The target is a putative lipoprotein from Laribacter hongkongensis.

Target sequence: MPKNIKPVNFLPAILLAICAFHVQQAHALCTLACSCSVSVTSVAFGTYNVFSPTPLTGTGSVDVSCGGVAGLLVPYDIAISAGAYPQTGVSTRRMANGSNMMAYSLYTNATRSIIWGDGTEGSQKISDSLTLVLLGNVSRSYPVYGSIPAGQMLTPGSYSDTPTVTLTYY

Starting nanobody, numbered sequentially along the chain: QVQLQESGGGLVQPGGSLRLSCAASGTLSSIKEVGWYRQAPGKERELVASISIRGNAAYAESVEGRFTISRDNVKNTLYLQMNSLKPEDTAMYYCRDSDSRSWGQGTQVTVSS

Backbone model:
């Protein structure tokens, strides 16, 4: 009997990575004089190529919007948690696909050298301020610079994490 | 105290663009917040856009998406790129350190057909 040779169907394996954010606010002394909120844009890294020799980068954003007494200067801090799957904390963030883990990092700067975190493990919060206007809100935007190191051998699928962005204003 | 001088205003049609400049006598990067303010006839001065000491921009809702503030630390100059200008953007524009108690003469922006 002749042997039947079946063609092997290769569907391209896609490794998709996204870092979405959960937002949290901590009010301080200006509750009657100001109100701040935060909104976020996810870091969508796109497709991770396990054979690429270079890191996969992406950019999200954290936007702070404040309103209240015109002319008031509102100082604040912005922290990002370690997410759901860190090894040790903010310096060892991972995205998950089930039990499969992909290491990644979030940075405050475009050269990706200062970890955006909570002040632990050598990370920094962002500390800044807004001057309020008479009508409506004023907003300031902070790019979130993400990086997924090259050379990770990963199971295909969707990898994600949802760190918490915490705004504390005073 | 840093001295700031505005320039670049003018007359423009709706939908047009202008770029304002603010020359500084001192170091802009040492200022906690520096920005552009405007005052329309019969209205209070209001913040339009600012840059914090970190270099991150803030915008009032009325101009977000149309105006872009930038800082050149080498030239020690603050810019406001104004696109898609509307008649309601007509005002005297000032650059100012958030800690300053005085205003310069400003630069007039007039948007009319």
């Amino acid at each position: 009997m002749p042997k039947n040779i079946k063609p092997v169907n290769f569907l391209p394996a896609i490794l998709l990575a996204i870092c979405a954010f959960h937002v949290q606010q901590a009010h301080a002394l200006c509750t009657l004089a100001c109100s701040c909120s935060v909104s976020v844009t996810s870091v969508a890294f796109g497709t991770y190529n396990v054979f690429s020799p270079t890191p996969l980068t992406g950019t999200g954003s954290v936007d702070v919007s404040c309103g209240g007494v015109a002319g008031l200067l509102v100082p604040y801090d912005i922290a990002i948690s370690a997410g759901a799957y860190p090894q040790t904390g903010v310096s060892t963030r991972r995205m998950a696909n089930g039990s499969n883990m992909m290491a990644y990092s979030l940075y405050t700067n475009a050269t990706r050298s200062i970890i955006w975190g909570d002040g632990t493990e050598g990370s920094q919060k962002i500390s800044d301020s807004l001057t309020l206007v008479l009508l409506g809100n004023v907003s300031r935007s902070y790019p979130v610079y993400g990086s997924i190191p090259a050379g990770q051998m990963l199971t295909p699928g969707s990898y994600s994490d949802t760190p918490t962005v915490t705004l504390t204003y005073y | 105290q840093v001295q700031l001088q505005e320039s670049g205003g003018g007359l423009v049609q709706p939908g047009g663009s202008l770029r304002l400049s603010c020359a500084a006598s001192g170091t802009l990067s040492s200022i906690k917040e520096v920005g552009w303010y405007r005052q329309a006839p019969g209205k209070e001065r209001e913040l339009v856009a600012s840059i914090s000491i970190r270099g991150n921009a803030a915008y009032a809702e009325s101009v977000e998406g149309r105006f872009t503030i930038s800082r050149d630390n080498v030239k020690n100059t603050l810019y406001l790129q104004m696109n898609s200008l509307k008649p309601e953007d007509t005002a005297m524009y000032y650059c100012r350190d958030s800690d300053s108690r005085s205003w310069g003469q400003g630069t007039q922006v007039t948007v009319s057909s």

All structures and binding outcomes here are computed, not measured.

## Variant 1: position 56

With p.Asn56Tyr, affinity for the target will probably fall sharply. In the starting design, this CDR2 asparagine rests against target Arg140 and Tyr142 and makes backbone-mediated hydrogen bonds with Arg140 and Ser141. The tyrosine variant has no reliable docked structure, so its contacts cannot explain the loss.

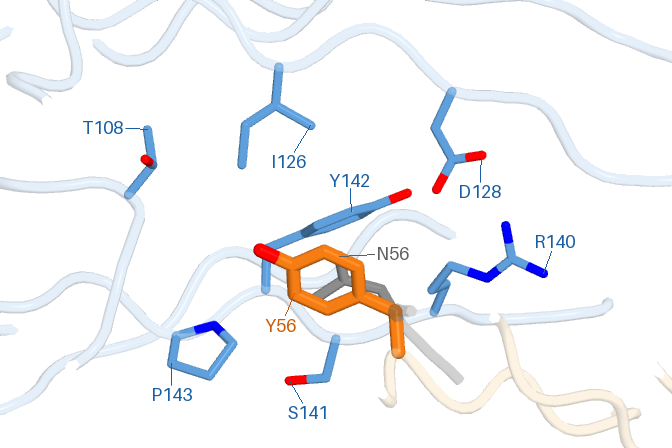
The p.Asn56Tyr site near target Arg140, Ser141 and Tyr142, with the old side chain gray, the new one orange and target residues blue. Dashes in these pictures mark polar contacts in a single prediction; a bond that most other predictions lack is treated as absent in the text.

## Variant 2: position 52

With p.Ser52Thr in place, predicted binding is stronger than for the starting design. The CDR2 serine hydrogen-bonds to target Asp128, whereas threonine only grazes Asp128 and Arg140. Binder Arg54 also loses contact with target Ile126. These changes offer no clear reason for the gain, but the variant becomes the current lead.

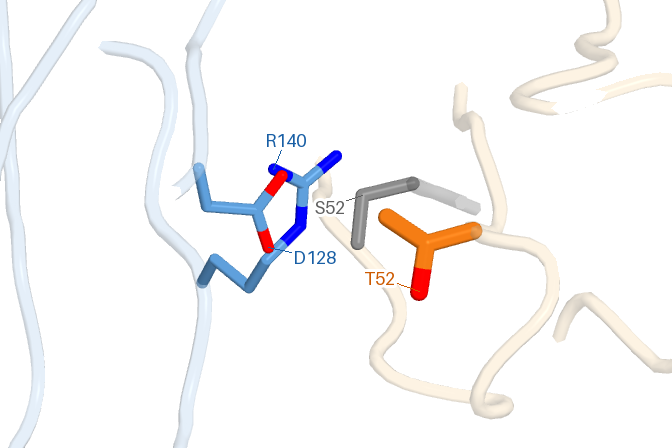
The p.Ser52Thr site with target Asp128 and Arg140.

## Variant 3: position 56

As a result of p.Asn56Tyr, now alongside Thr52, predicted affinity decreases. Tyrosine keeps asparagine's contacts with target Arg140 and Tyr142, including the backbone hydrogen bond to Arg140, and also reaches Ile126 and Pro143. Covering more surface is apparently not enough in this background, and the current lead stands.

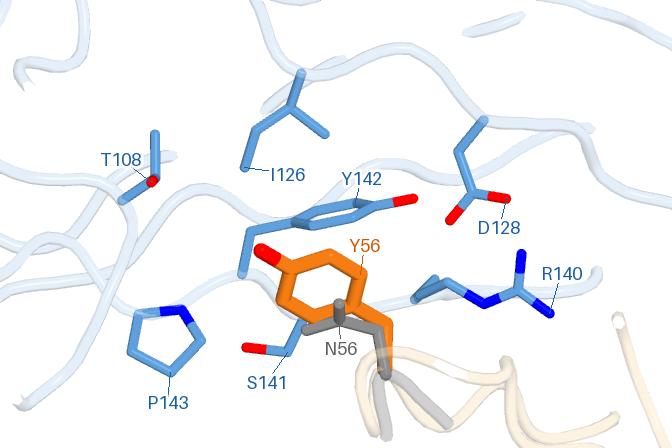
The p.Asn56Tyr site with target Ile126, Arg140, Tyr142 and Pro143.

## Variant 4: positions 56, 59 and 98

When p.Asn56Tyr + p.Tyr59Arg + p.Ser98Leu is modeled, the complex is stabilized. Tyr56 lies against target Arg140, Tyr142 and Pro143, without asparagine's backbone hydrogen bond. At CDR2 position 59, tyrosine offers only a backbone pairing with target Ser139. Arginine keeps this, leans on Ser139, hydrogen-bonds to Ser141 and forms a salt bridge with Asp63. Binder Ala57 also regains a backbone pairing with Ser141 seen in the starting design.

CDR3 position 98 makes no lasting target contact as either serine or leucine. The arginine's polar contacts plausibly help, but this variant cannot assign credit. All three mutations enter the current lead.

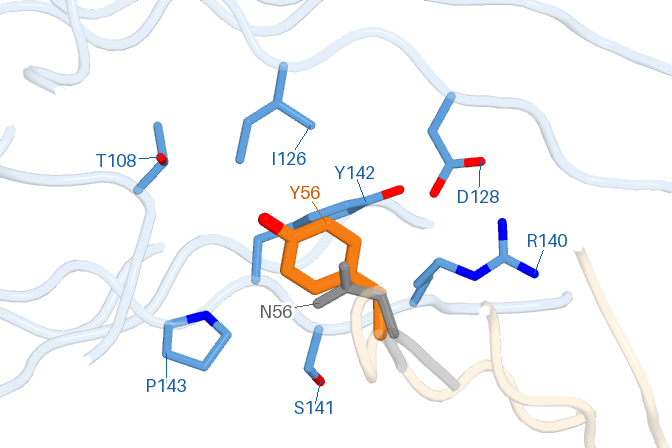
The p.Asn56Tyr site in the combined variant, with target Arg140, Tyr142 and Pro143.

## Variant 5: position 52

With p.Thr52Glu, affinity will probably stay put. Threonine's light contact gives way to a carboxylate near the like-charged target Asp128. Meanwhile, binder Arg54 gains a salt bridge to Asp128 and a hydrogen bond to the backbone of target Ser127, which may offset the repulsion. The current lead keeps Thr52.

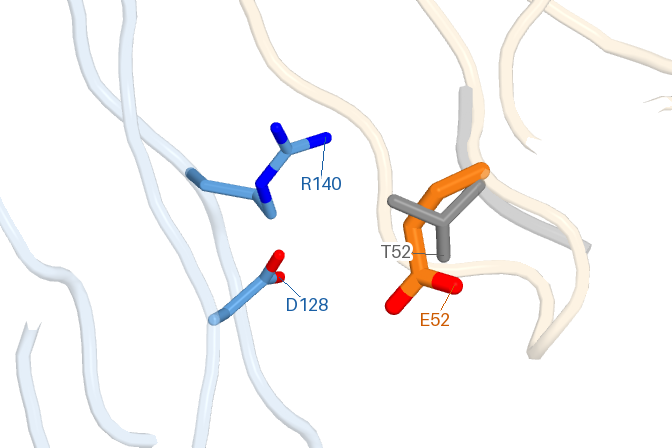
The p.Thr52Glu site with target Asp128 and Arg140.

## Variant 6: position 56

With p.Tyr56Ser in place, predicted binding is much weaker than for the current lead, and the model cannot place the binder with confidence. Serine is probably too small to replace the ring's contact with target Arg140, Tyr142 and Pro143. Tyr56 stays.

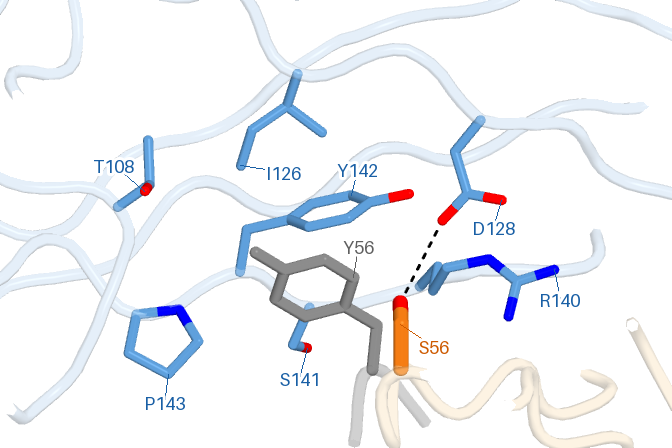
The p.Tyr56Ser site with target Arg140, Tyr142 and Pro143.

## Variant 7: position 56

As a result of p.Tyr56Met, predicted affinity drops steeply, again without a dependable binding mode. Methionine is sizable and hydrophobic, but flexible. In this background, the target's arginine, tyrosine and proline may prefer a flat aromatic face, so the mutation is dropped.

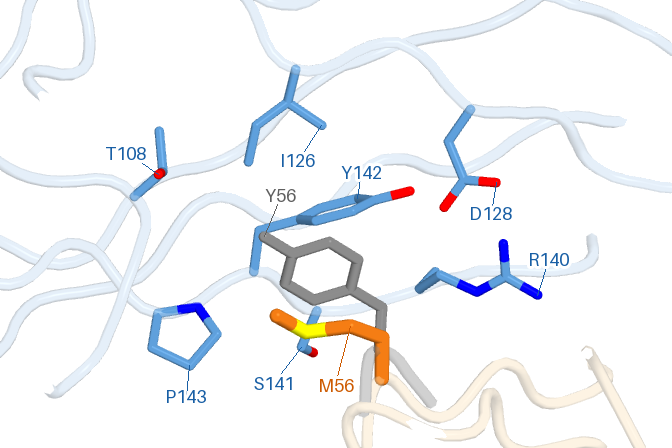
The p.Tyr56Met site with target Arg140, Tyr142 and Pro143.

## Variant 8: positions 50, 58 and 59

When p.Ser50Asp + p.Ala58Val + p.Arg59Lys is modeled, the complex is strongly destabilized and its geometry becomes uncertain. In the current lead's CDR2, Ser50 brushes target Arg140 and Ala58 sits against it. Valine could crowd that spot, while lysine keeps the charge of Arg59 but lacks its forked hydrogen-bonding group. No single mutation can be blamed, and none is kept.

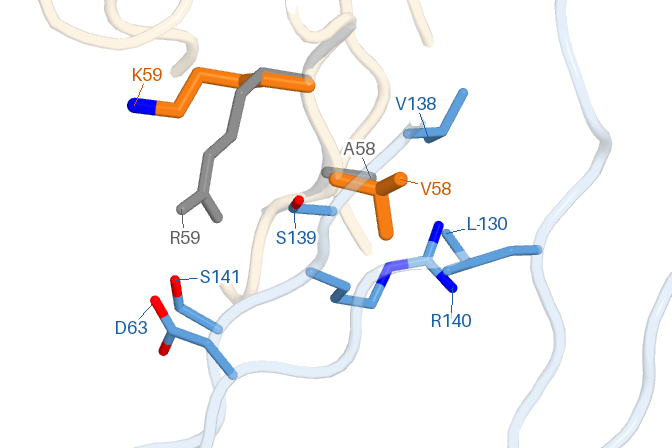
The p.Ala58Val + p.Arg59Lys sites, with the variant laid onto the earlier design's pose near target Asp63, Ser139, Arg140 and Ser141.

## Variant 9: position 57

With p.Ala57Thr, affinity will probably increase. Both residues make the same backbone-to-backbone hydrogen bond from CDR2 to target Ser141, so no new contact at this position explains the gain. Beta-branched threonine favors an extended backbone and may steady the pairing with the target strand. This variant becomes the current lead.

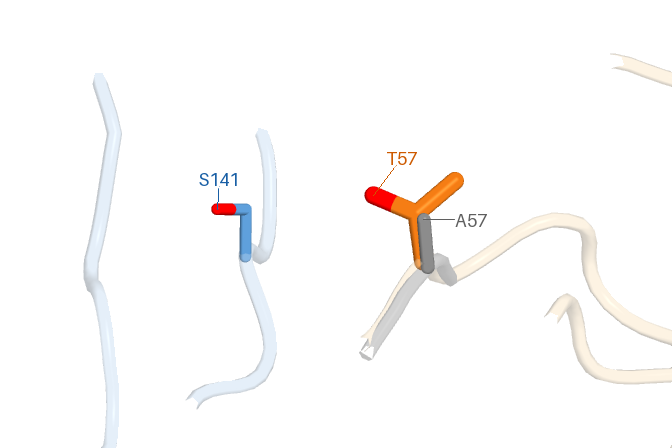
The p.Ala57Thr site with target Ser141.

## Variant 10: position 101

With p.Arg101Thr in place, predicted binding is about the same as for the current lead. Neither residue at this CDR3 position engages the target consistently, which may be why the lost charge matters little. Arg101 is retained.

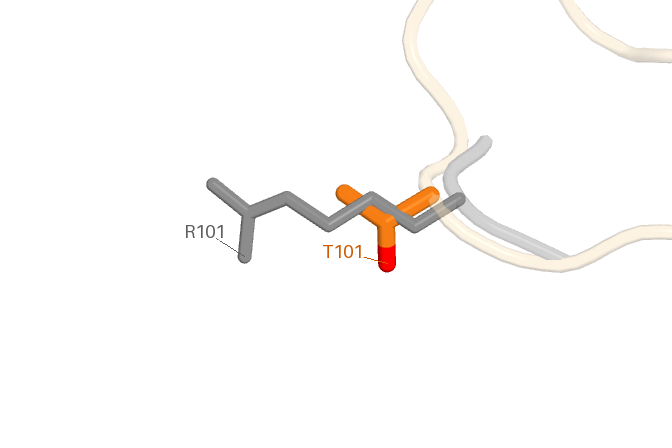
The p.Arg101Thr site, with no target residue close enough to draw.

## Variant 11: positions 56, 57 and 59

As a result of p.Tyr56Ile + p.Thr57Val + p.Arg59Ser, predicted affinity falls greatly, and no trustworthy complex emerges. The variant removes both the ring beside target Tyr142 and Pro143 and the charge that meets Asp63. Valine could in principle keep threonine's backbone bond to Ser141, but its own effect cannot be separated. The current lead is unchanged.

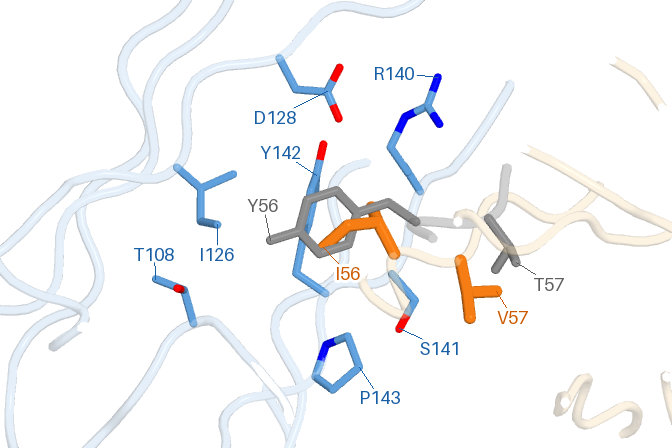
The p.Tyr56Ile + p.Thr57Val sites with target Arg140, Ser141, Tyr142 and Pro143.

## Variant 12: position 53

When p.Ile53Ser is modeled, the stability of the complex is essentially unaffected. Although position 53 belongs to CDR2, neither the hydrophobic isoleucine nor the small, polar serine stays in contact with the target. Ile53 remains.

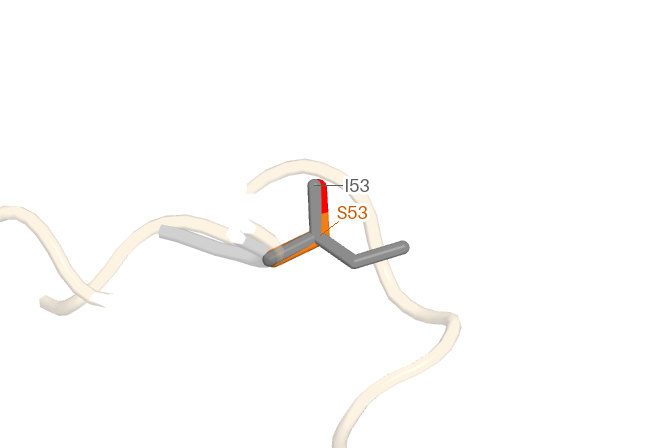
The p.Ile53Ser site, with no target residue near enough to show.

## Variant 13: position 99

With p.Asp99Arg, affinity will probably hold. This CDR3 position has no persistent target contact before or after the charge reversal, consistent with binding that relies mainly on CDR2. The mutation is not carried forward.

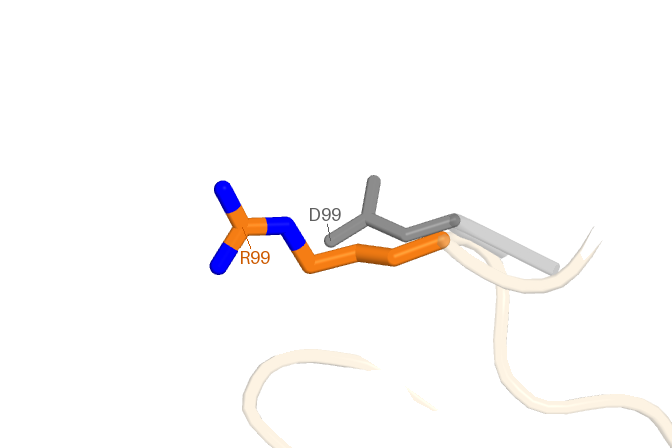
The p.Asp99Arg site, with no target residue within drawing range.

## Variant 14: position 56

With p.Tyr56Asn in place, predicted binding is far weaker than for the current lead. The restored asparagine touches target Arg140 and Tyr142 and hydrogen-bonds to the Ser141 backbone, but gives up Pro143.

This reversion isolates the value of Tyr56, which stays. The same tyrosine lowers predicted affinity in variants 1 and 3, so its benefit appears to depend on the other mutations. The neighboring Arg59 may hold the loop where the ring is useful, though that link is not tested alone.

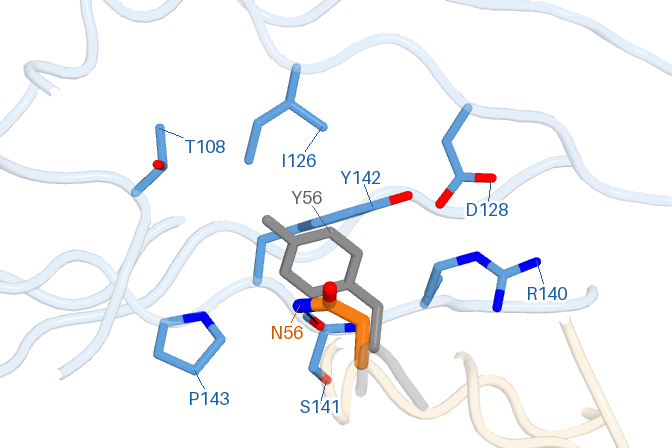
The p.Tyr56Asn site with target Arg140, Ser141, Tyr142 and Pro143.

## Variant 15: positions 52, 58 and 59

As a result of p.Thr52Trp + p.Ala58Arg + p.Arg59Asn, predicted affinity decreases sharply, with no credible docked arrangement. Thr52 and Ala58 both rest on target Arg140 in the current lead. Their replacements may bring too much bulk, and a like charge at 58, while Asn59 cannot form a salt bridge with Asp63. Any of these could contribute, and all are discarded.

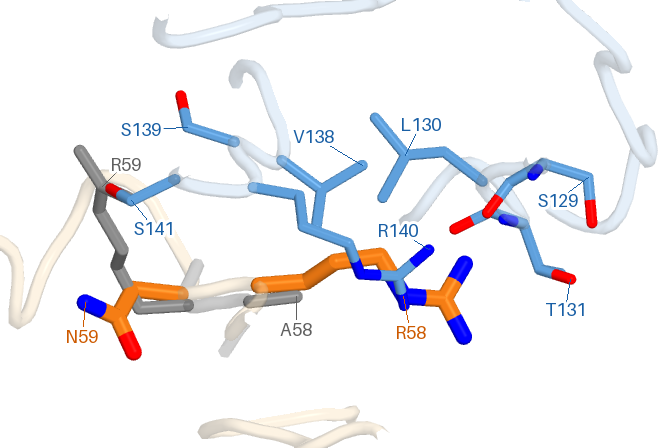
The p.Ala58Arg + p.Arg59Asn sites, with the variant overlaid on the earlier design's pose near target Leu130, Ser139 and Arg140.

## Variant 16: position 59

When p.Arg59Ser is modeled, the complex is severely destabilized and the binder's placement becomes unreliable. Serine could still pair through its backbone with target Ser139, but it lacks the reach and charge with which arginine engages Asp63 and Ser141. This single mutation suggests that the current lead depends heavily on the Arg59 side chain, which is kept.

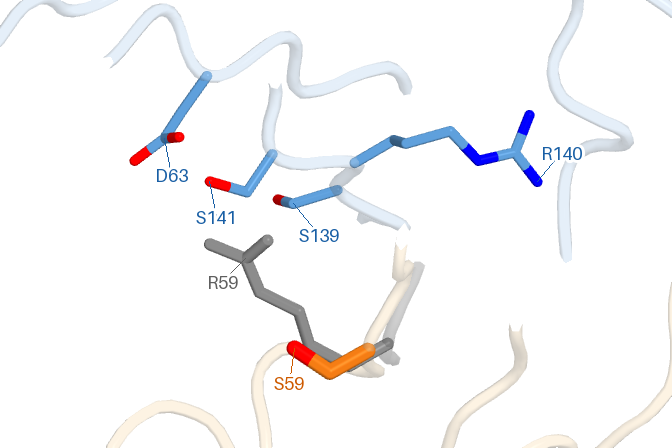
The p.Arg59Ser site with target Asp63, Ser139, Arg140 and Ser141.

## Final design and target preferences

The best design is variant 9, carrying p.Ser52Thr + p.Asn56Tyr + p.Ala57Thr + p.Tyr59Arg + p.Ser98Leu. It is predicted to bind far better than the starting design, with a confidently modeled interface.

Final sequence: QVQLQESGGGLVQPGGSLRLSCAASGTLSSIKEVGWYRQAPGKERELVASITIRGYTARAESVEGRFTISRDNVKNTLYLQMNSLKPEDTAMYYCRDLDSRSWGQGTQVTVSS

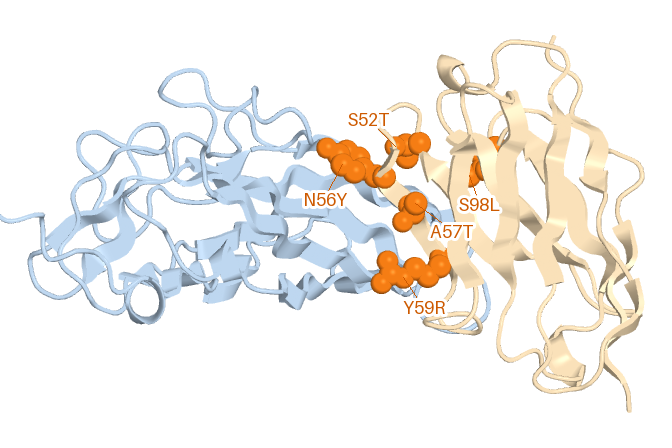
The whole final complex, with the target pale blue, the binder pale orange and side chains that differ from the start as orange spheres.

The predictions favor a binder that runs along the target strand from Ser139 to Pro143. Binder positions 57 and 59 pair through their backbones with Ser141 and Ser139, and framework Glu61 extends the contact to the loop at Gly136 and Asn137. Position 59 favors arginine, which reaches target Asp63, and position 57 favors threonine over alanine. In that setting, position 56 favors tyrosine against target Arg140, Tyr142 and Pro143.

Target Arg140 is the hub, also meeting binder Thr52 and Ala58 and forming a salt bridge with CDR1 Glu33. Position 52 favors threonine over serine and tolerates glutamate. Glu33 and Glu61 are never varied, and Ala58 changes only in combination, so their requirements remain open.

The predictions argue against serine, methionine or asparagine in place of Tyr56, and against serine at 59. Bulky residues around target Arg140 are suspect, though tested only alongside the loss of Arg59. The mutations tried at 53, 99 and 101 offer no predicted gain, and the contribution of Leu98 is unknown.